Q: The target is the Primosomal protein N' 3' DNA-binding domain-containing protein from Rhizobiaceae.

Target sequence: MTEATALLVAAVKFKWQKDDKTYDYFIPNGLAPLVEVGRKVVVETARGETTVEVVSIKSESEKAQKTILRIVEPEVADEGEKA

Starting nanobody, numbered sequentially: EVQLQASGGGLVQAGGSLRLSCAASGRTSTILVMAWFRQAPGKEREFVTAIDLIYGRTSYTDSVKGRFTISRDNAKNTVYLEMNSLKPEDTAVYYCATSRELNYNLFRREGGYDYWGQGTQVTVSS

The predicted pose of the binder on its target:
């Protein structure tokens, strides 16, 4: 367990949202260098794993409970010609 | 619970230089962004520059690019604004601000900042 006050927090939005509400998820230390605003990440929801977009990073949160599972790997469009 | 003290303002002739400082105290470990805004008489307060303390990235409003530089000293929780080639339109009260949240959509907006200093007057004469 990492210290909750030591972890950064990602505020995310689900693609289907029409309001400006955000949901807070802890950023595990191993993912911290890879998570930034605009990044797509995977989180656990009642419907299973879901891809969401990071809209902000916070230094603290009273509502975060769960943790980002992993980064969404981007497609290798620019380098795909070489393999 | 964060206090900000801006200093270094003054009167300078066009073409001159000034260096502003913003010292943060209190619960500074929660600060993720530090920024400068300015407000000229009769105008809305506007974004000048910011630095994020996670990635070290900077952003500048177009009218100051190449003339102003933001930098930081993490050991003292202080940011600096080095202003060169000053113009009369740079005359304003300069405010420093900090945020506990890094958000590119709000990075340049006042609403993205939690704590504000009292400001320091910069006057550029022609």
């Amino acid at each position: 367990m990492t210290e909750a006050t030591a972890l950064l927090v990602a505020a995310v939005k689900f693609k289907w949202q029409k309001d400006d509400k955000t949901y807070d998820y802890f950023i595990p230390n191993g993912l911290a260098p890879l998570v930034e605003v605009g990044r797509k990440v995977v989180v656990e929801t009642a419907r299973g794993e879901t891809t969401v977009e990071v809209v902000s990073i916070k230094s603290e949160s009273e509502k975060a409970q769960k943790t980002i599972l992993r980064i969404v790997e981007p497609e290798v469009a620019d380098e795909g010609e070489k393999a | 619970e964060v206090q900000l003290q801006a200093s270094g303002g003054g009167l300078v002739q066009a073409g001159g230089s000034l260096r502003l400082s913003c010292a943060a105290s209190g619960r500074t470990s929660t600060i993720l962004v530090m920024a400068w805004f300015r407000q000229a008489p009769g105008k809305e307060r506007e974004f000048v520059t910011a630095i994020d303390l996670i990635y070290g990235r900077t952003s500048y409003t177009d009218s100051v690019k190449g003339r102003f530089t933001i930098s930081r000293d993490n050991a003292k929780n202080t940011v600096y604004l080095e202003m060169n080639s000053l113009k009369p339109e740079d005359t304003a009260v300069y405010y420093c601000a900090t945020s506990r949240e890094l958000n590119y959509n709000l990075f340049r907006r006042e609403g993205g900042y939690d704590y504000w200093g009292q400001g320091t007057q910069v006057t550029v004469s022609s």

A: All structures here, and all effects of changes on binding, are computed rather than measured.

Q: What do L32Y and E101K do to the binder?

A: Computed binding goes down sharply. Binder L32 in CDR1 originally rests against target L8, I57, K58 and S59, while E101 in CDR3 hydrogen-bonds to target S56 and lies against K58. The candidate cannot be placed reliably, so crowding by tyrosine and repulsion between lysines are only possible explanations.

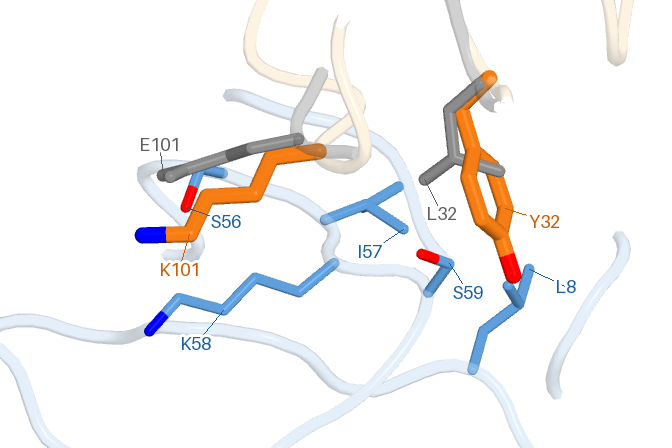
L32Y and E101K are overlaid on the earlier pose, with old side chains gray, new ones orange and target L8 and S56 to S59 blue. Throughout, dashed lines are the polar contacts of just the one model drawn; a bond that most other predictions lack is treated as absent in the text.

Q: What about I54L with Y104R?

A: Predicted binding is improved, and this becomes the reference, the design that further changes build on. In CDR2, L54 settles against target L8, which isoleucine only grazed. In CDR3, position 104 trades contact with target V37 for a salt bridge to E53. Either the nonpolar fit or the charge pairing could be responsible.

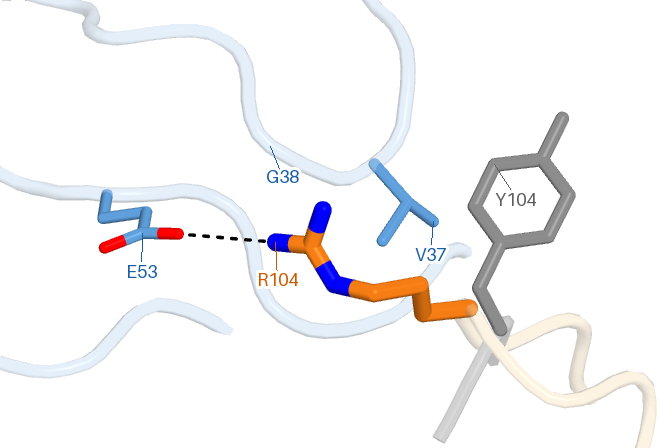
Y104R is shown with target V37, G38 and E53.

Q: How do L54H, Y55R and R100P fare?

A: They are expected to hurt considerably. Binder H54 largely lets go of target L8. Position 55 gains a salt bridge to target E36 and shifts its hydrogen bond from the backbone of V35 to that of P33, but leaves I57. Proline at 100 keeps the backbone bonds to target S59 yet cannot pair with E60. The losses apparently outweigh the new bridge.

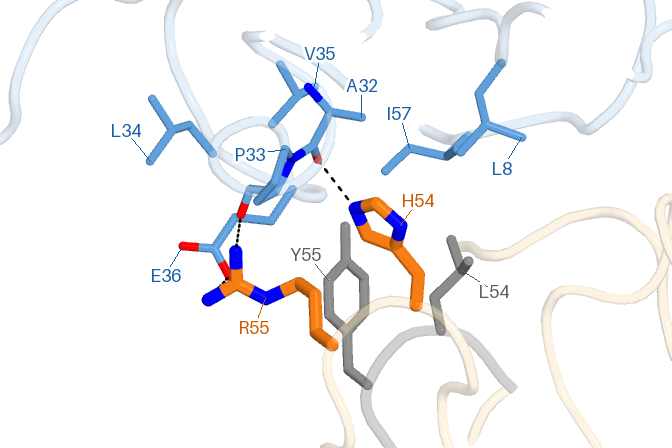
Y55R and L54H appear with target L8, A32 to E36, and I57.

Q: And T30V, Y55H and E101D?

A: This candidate underperforms badly in silico. Binder V30 keeps threonine's contacts, but H55 loses target V35 and I57, and the shorter D101 no longer bonds to target S56. Binder R57 also loses its salt bridge to target E36. Reach may matter at both 55 and 101.

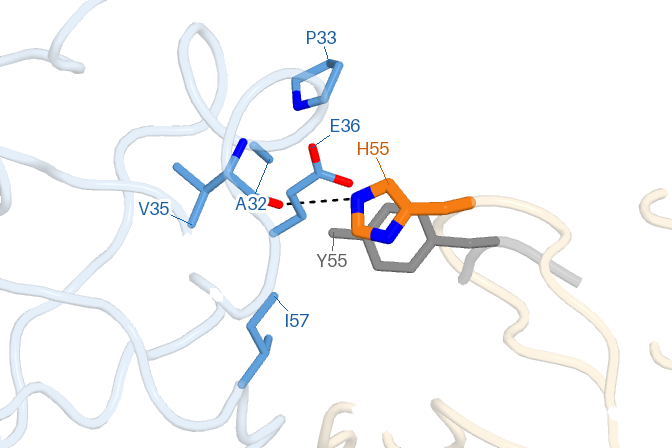
Y55H is shown with target V35, E36 and I57.

Q: What happens with L54I, S99D and R104Y?

A: Predicted binding is greatly reduced. The two reversions loosen contact with target L8 and remove the salt bridge to E53, although binder Y104 hydrogen-bonds to target E53 and the V54 backbone and lies against V37, G38 and V55. Binder position 99 makes no lasting contact either way, so any effect there is probably indirect.

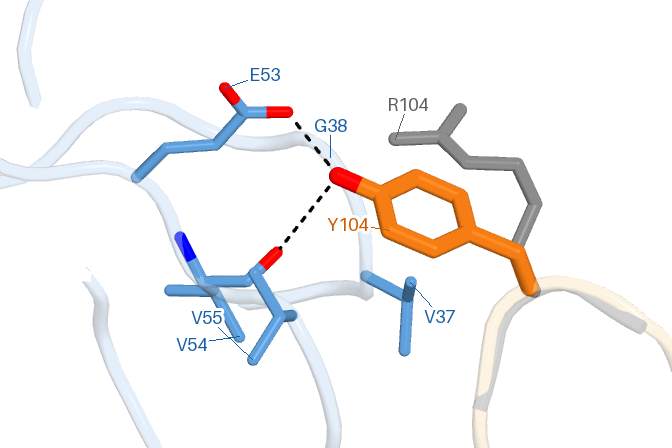
R104Y appears with target V37, G38 and E53 to V55.

Q: What comes of G56D with N103S?

A: Predicted binding is essentially unchanged, and neither change is kept. Binder position 56 stays off the target. S103 sits against target S56, which asparagine only brushed, while binder Y55 loses target I57, so small effects may cancel.

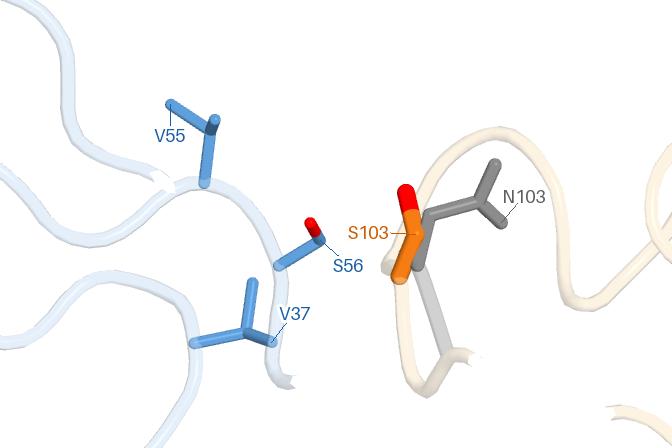
N103S is shown with target V37, V55 and S56.

Q: How about L32K, L102T and N103I?

A: Computed binding drops steeply, and no dependable pose emerges. In the reference, binder L32 lies along target I57 to S59, L102 bonds backbone to backbone with target I57, and N103 hardly participates. A charge at 32 or two adjacent beta-branched residues might disturb this arrangement.

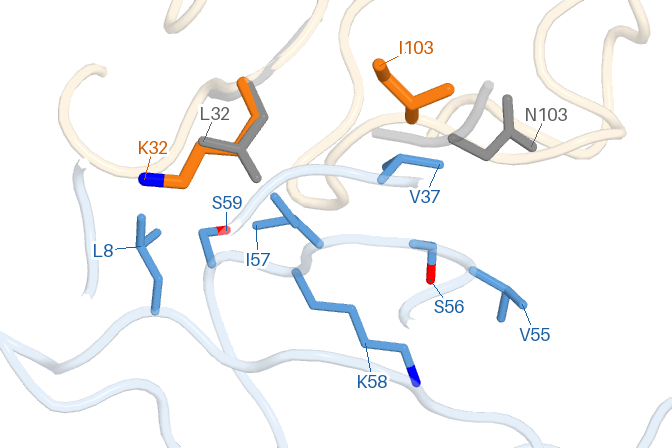
N103I and L32K are overlaid on the earlier pose beside target L8, V37 and V55 to S59.

Q: What do L54I, Y55F and E101F give?

A: They are expected to hurt greatly, and the binder's placement becomes uncertain. Phenylalanines cannot make the side-chain hydrogen bonds from binder Y55 to target V35 or from binder E101 to target S56, and isoleucine fitted target L8 loosely before. No single change can be blamed.

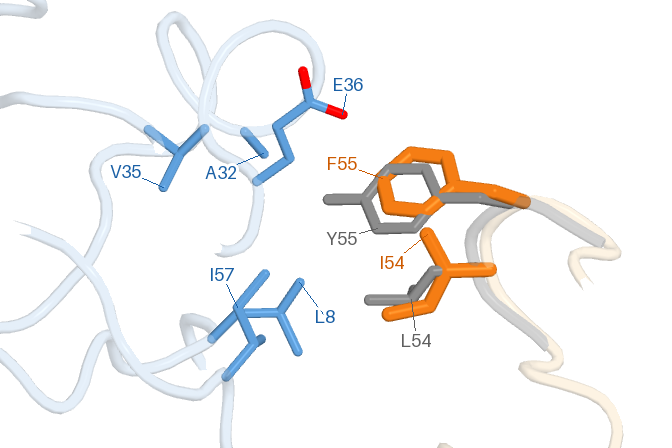
Y55F and L54I are overlaid on the earlier pose near target L8, V35, E36 and I57.

Q: And T30K, R100Q and L102K?

A: The candidate falls far behind the reference in silico. Binder Q100 loses the salt bridge to target E60 and a hydrogen bond to S59, and binder K30 shifts its contact from E60 to S59. K102 keeps its backbone bond and leans on target I57, which binder Y55 leaves. Losing hold of E60 plausibly contributes.

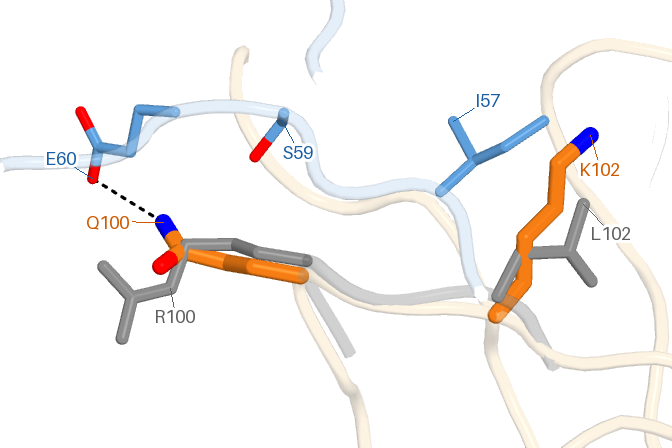
R100Q and L102K appear with target I57, S59 and E60.

Q: What is the result of R27Y, R100W and R104M?

A: Predicted binding is much reduced. These binder arginines all form salt bridges, R27 in CDR1 and R100 with target E60, and R104 with target E53. The candidate has no trustworthy pose, but neutral replacements would leave those acidic residues without their partners.

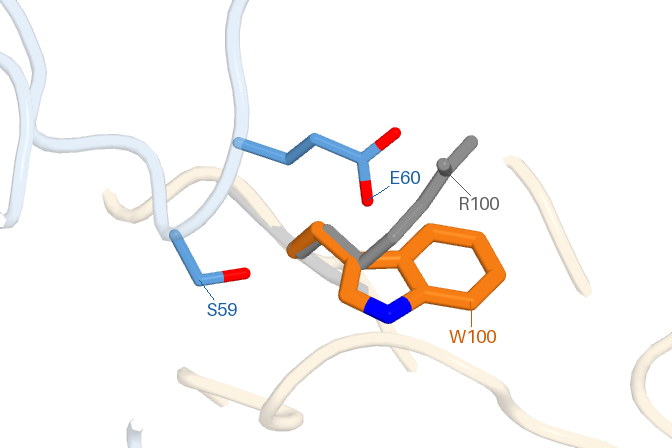
R100W is shown with target S59 and E60.

Q: What about E101L with L102F?

A: Computed binding goes far down, with no clear placement. Leucine cannot reproduce binder E101's hydrogen bond to target S56, and a bulky ring at 102 might disrupt the backbone pairing with target I57.

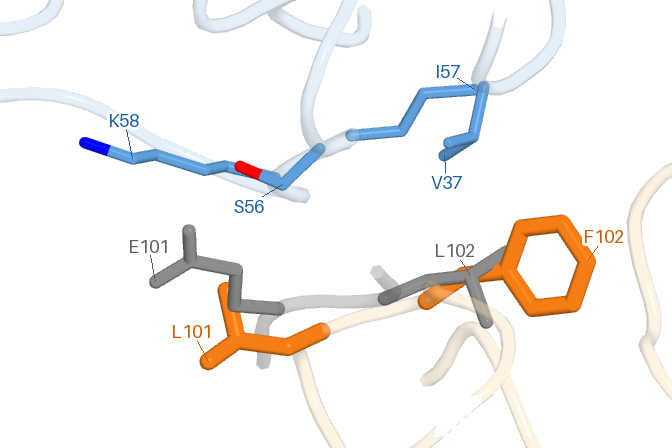
L102F and E101L appear with target V37 and S56 to K58.

Q: How do L32M, L54I and R100L compare?

A: They underperform in silico, though less drastically. Binder M32 retains target K58 and S59 but loses I57, and binder I54 leaves target L8. L100 gives up the bonds to target S59 and E60, and binder T30 also loses its S59 bond, suggesting that this end of the interface loosens.

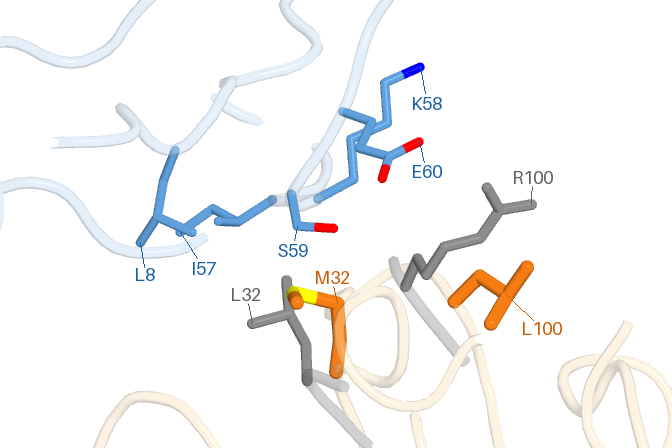
L32M and R100L are shown with target L8 and I57 to E60.

Q: What follows from T30K, L32V and E101F?

A: Predicted binding is heavily reduced, and the pose is unresolved. Binder T30 normally meets target S59 and E60. The shorter V32 may not span target I57 to S59 as leucine does, and F101 offers neither a hydrogen bond to target S56 nor a negative charge beside K58.

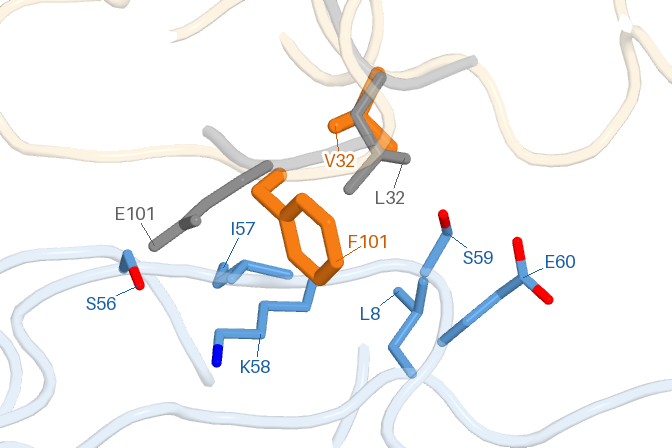
E101F and L32V are overlaid on the earlier pose near target L8 and S56 to E60.

Q: And T30Q with L102K?

A: The pair is expected to hurt a great deal, which the contacts do not readily explain. Both positions keep their backbone bonds, and binder Q30 adds a hydrogen bond to target E60. As before, K102 meets target I57 while binder Y55 loses it, so lysine may be a poor neighbour for that nonpolar patch.

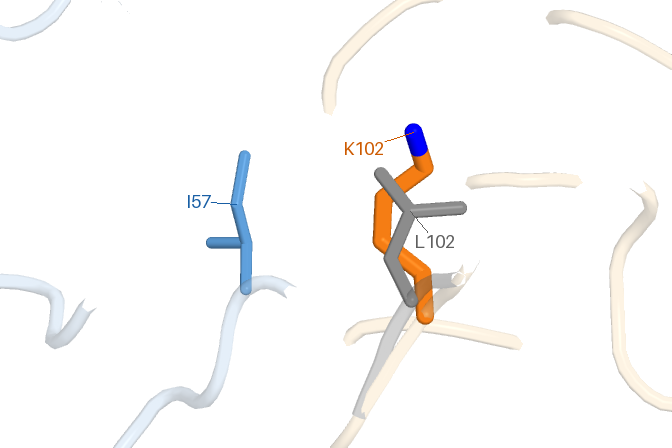
L102K is shown with target I57.

Q: What do Y55F and N103V do?

A: Computed binding goes up, making this the reference. Binder F55 gives up the hydrogen bond to target V35 but stays against E36 and I57, so the hydroxyl appears dispensable. V103, like asparagine, only skims the target, while binder L102 now rests on target I57. Better nonpolar contact may explain the gain, though neither change is isolated.

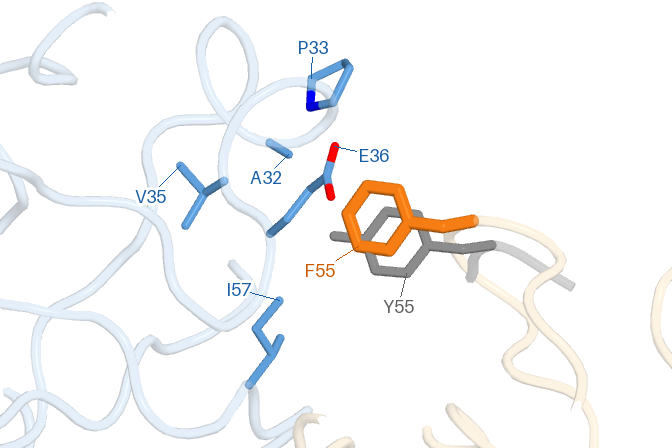
Y55F appears with target P33, V35, E36 and I57.

Q: How about R100K, F107R and E110R?

A: This candidate outperforms the reference in silico and replaces it. Binder K100 preserves the bonds to target S59 and E60, and CDR3 positions 107 and 110 have no stable contact before or after. Binder R57 loses its bridge to target E36, and R104 eases off target V37. The contacts do not explain the gain, though added positive charge may suit the site's glutamates.

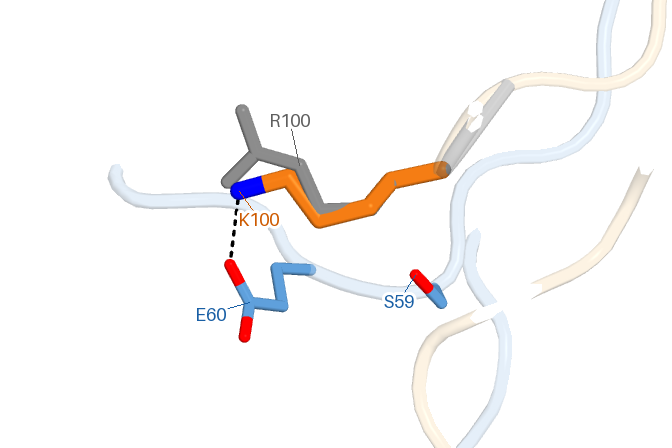
R100K is shown with target S59 and E60.

Q: What happens with E101W and R104W?

A: Predicted binding is severely reduced, leaving no credible pose. Binder R104 has only glancing contacts in this reference, whereas E101 still bonds to target S56. Replacing the glutamate is therefore the likelier cause, although either tryptophan could crowd the interface.

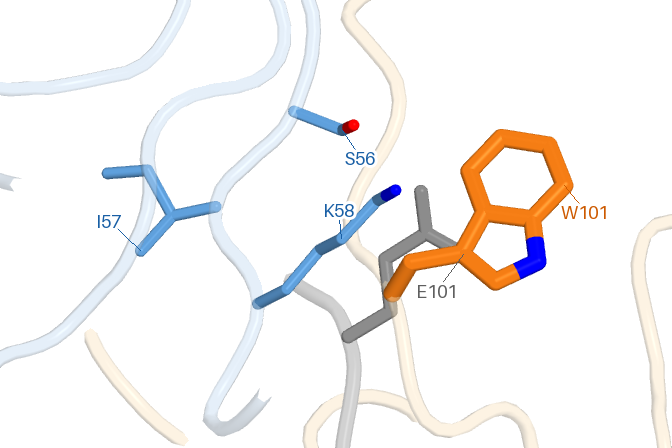
E101W appears with target S56, I57 and K58.

Q: And L32P with R104H?

A: Computed binding falls a long way. Binder P32 keeps only faint contact with target I57 and S59, losing L8 and K58, and H104 merely grazes target V37. Binder F55 and K100 gain contact with target V35 and E60 respectively, but T30 loses its bond to target S59. Proline may distort CDR1.

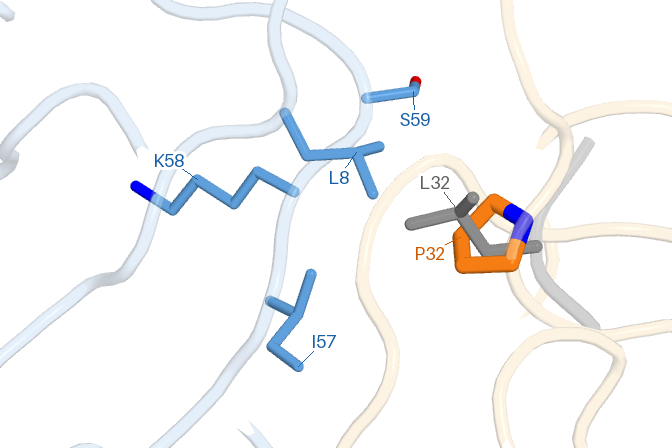
L32P is shown with target L8 and I57 to S59.

Q: Which design comes out best overall?

A: The one carrying I54L, Y55F, R100K, N103V, Y104R, F107R and E110R. Its predicted binding is far better than the starting nanobody's, and its interface is modelled with confidence.

Final sequence: EVQLQASGGGLVQAGGSLRLSCAASGRTSTILVMAWFRQAPGKEREFVTAIDLLFGRTSYTDSVKGRFTISRDNAKNTVYLEMNSLKPEDTAVYYCATSKELVRNLRRRRGGYDYWGQGTQVTVSS

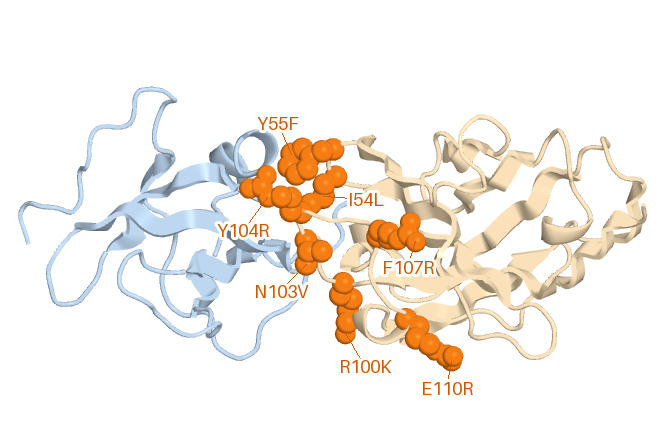
The final complex has the target in pale blue and the binder in pale orange, with changed side chains as orange spheres.

Q: What does this target want from a binder?

A: The predictions favor backbone hydrogen bonds along the target's I57 to S59 stretch, with binder L102 meeting I57, and T30 and K100 meeting S59. Around these they favor nonpolar side chains: leucines at binder 32 and 54 against target L8 and I57, and phenylalanine at 55 against target P33, E36 and I57. They also favor lysine or arginine at binder 100 for target E60, and glutamate at 101 for target S56 and K58. Arginines at binder 104, 107 and 110 accompany predicted gains, though none has a firm contact in the final model.

The changes to avoid are replacing binder L32, E101 or L102, removing the positive charge at 100, and putting histidine or arginine at 55. Every such candidate underperforms in silico, but each carries several changes, so these preferences remain inferences.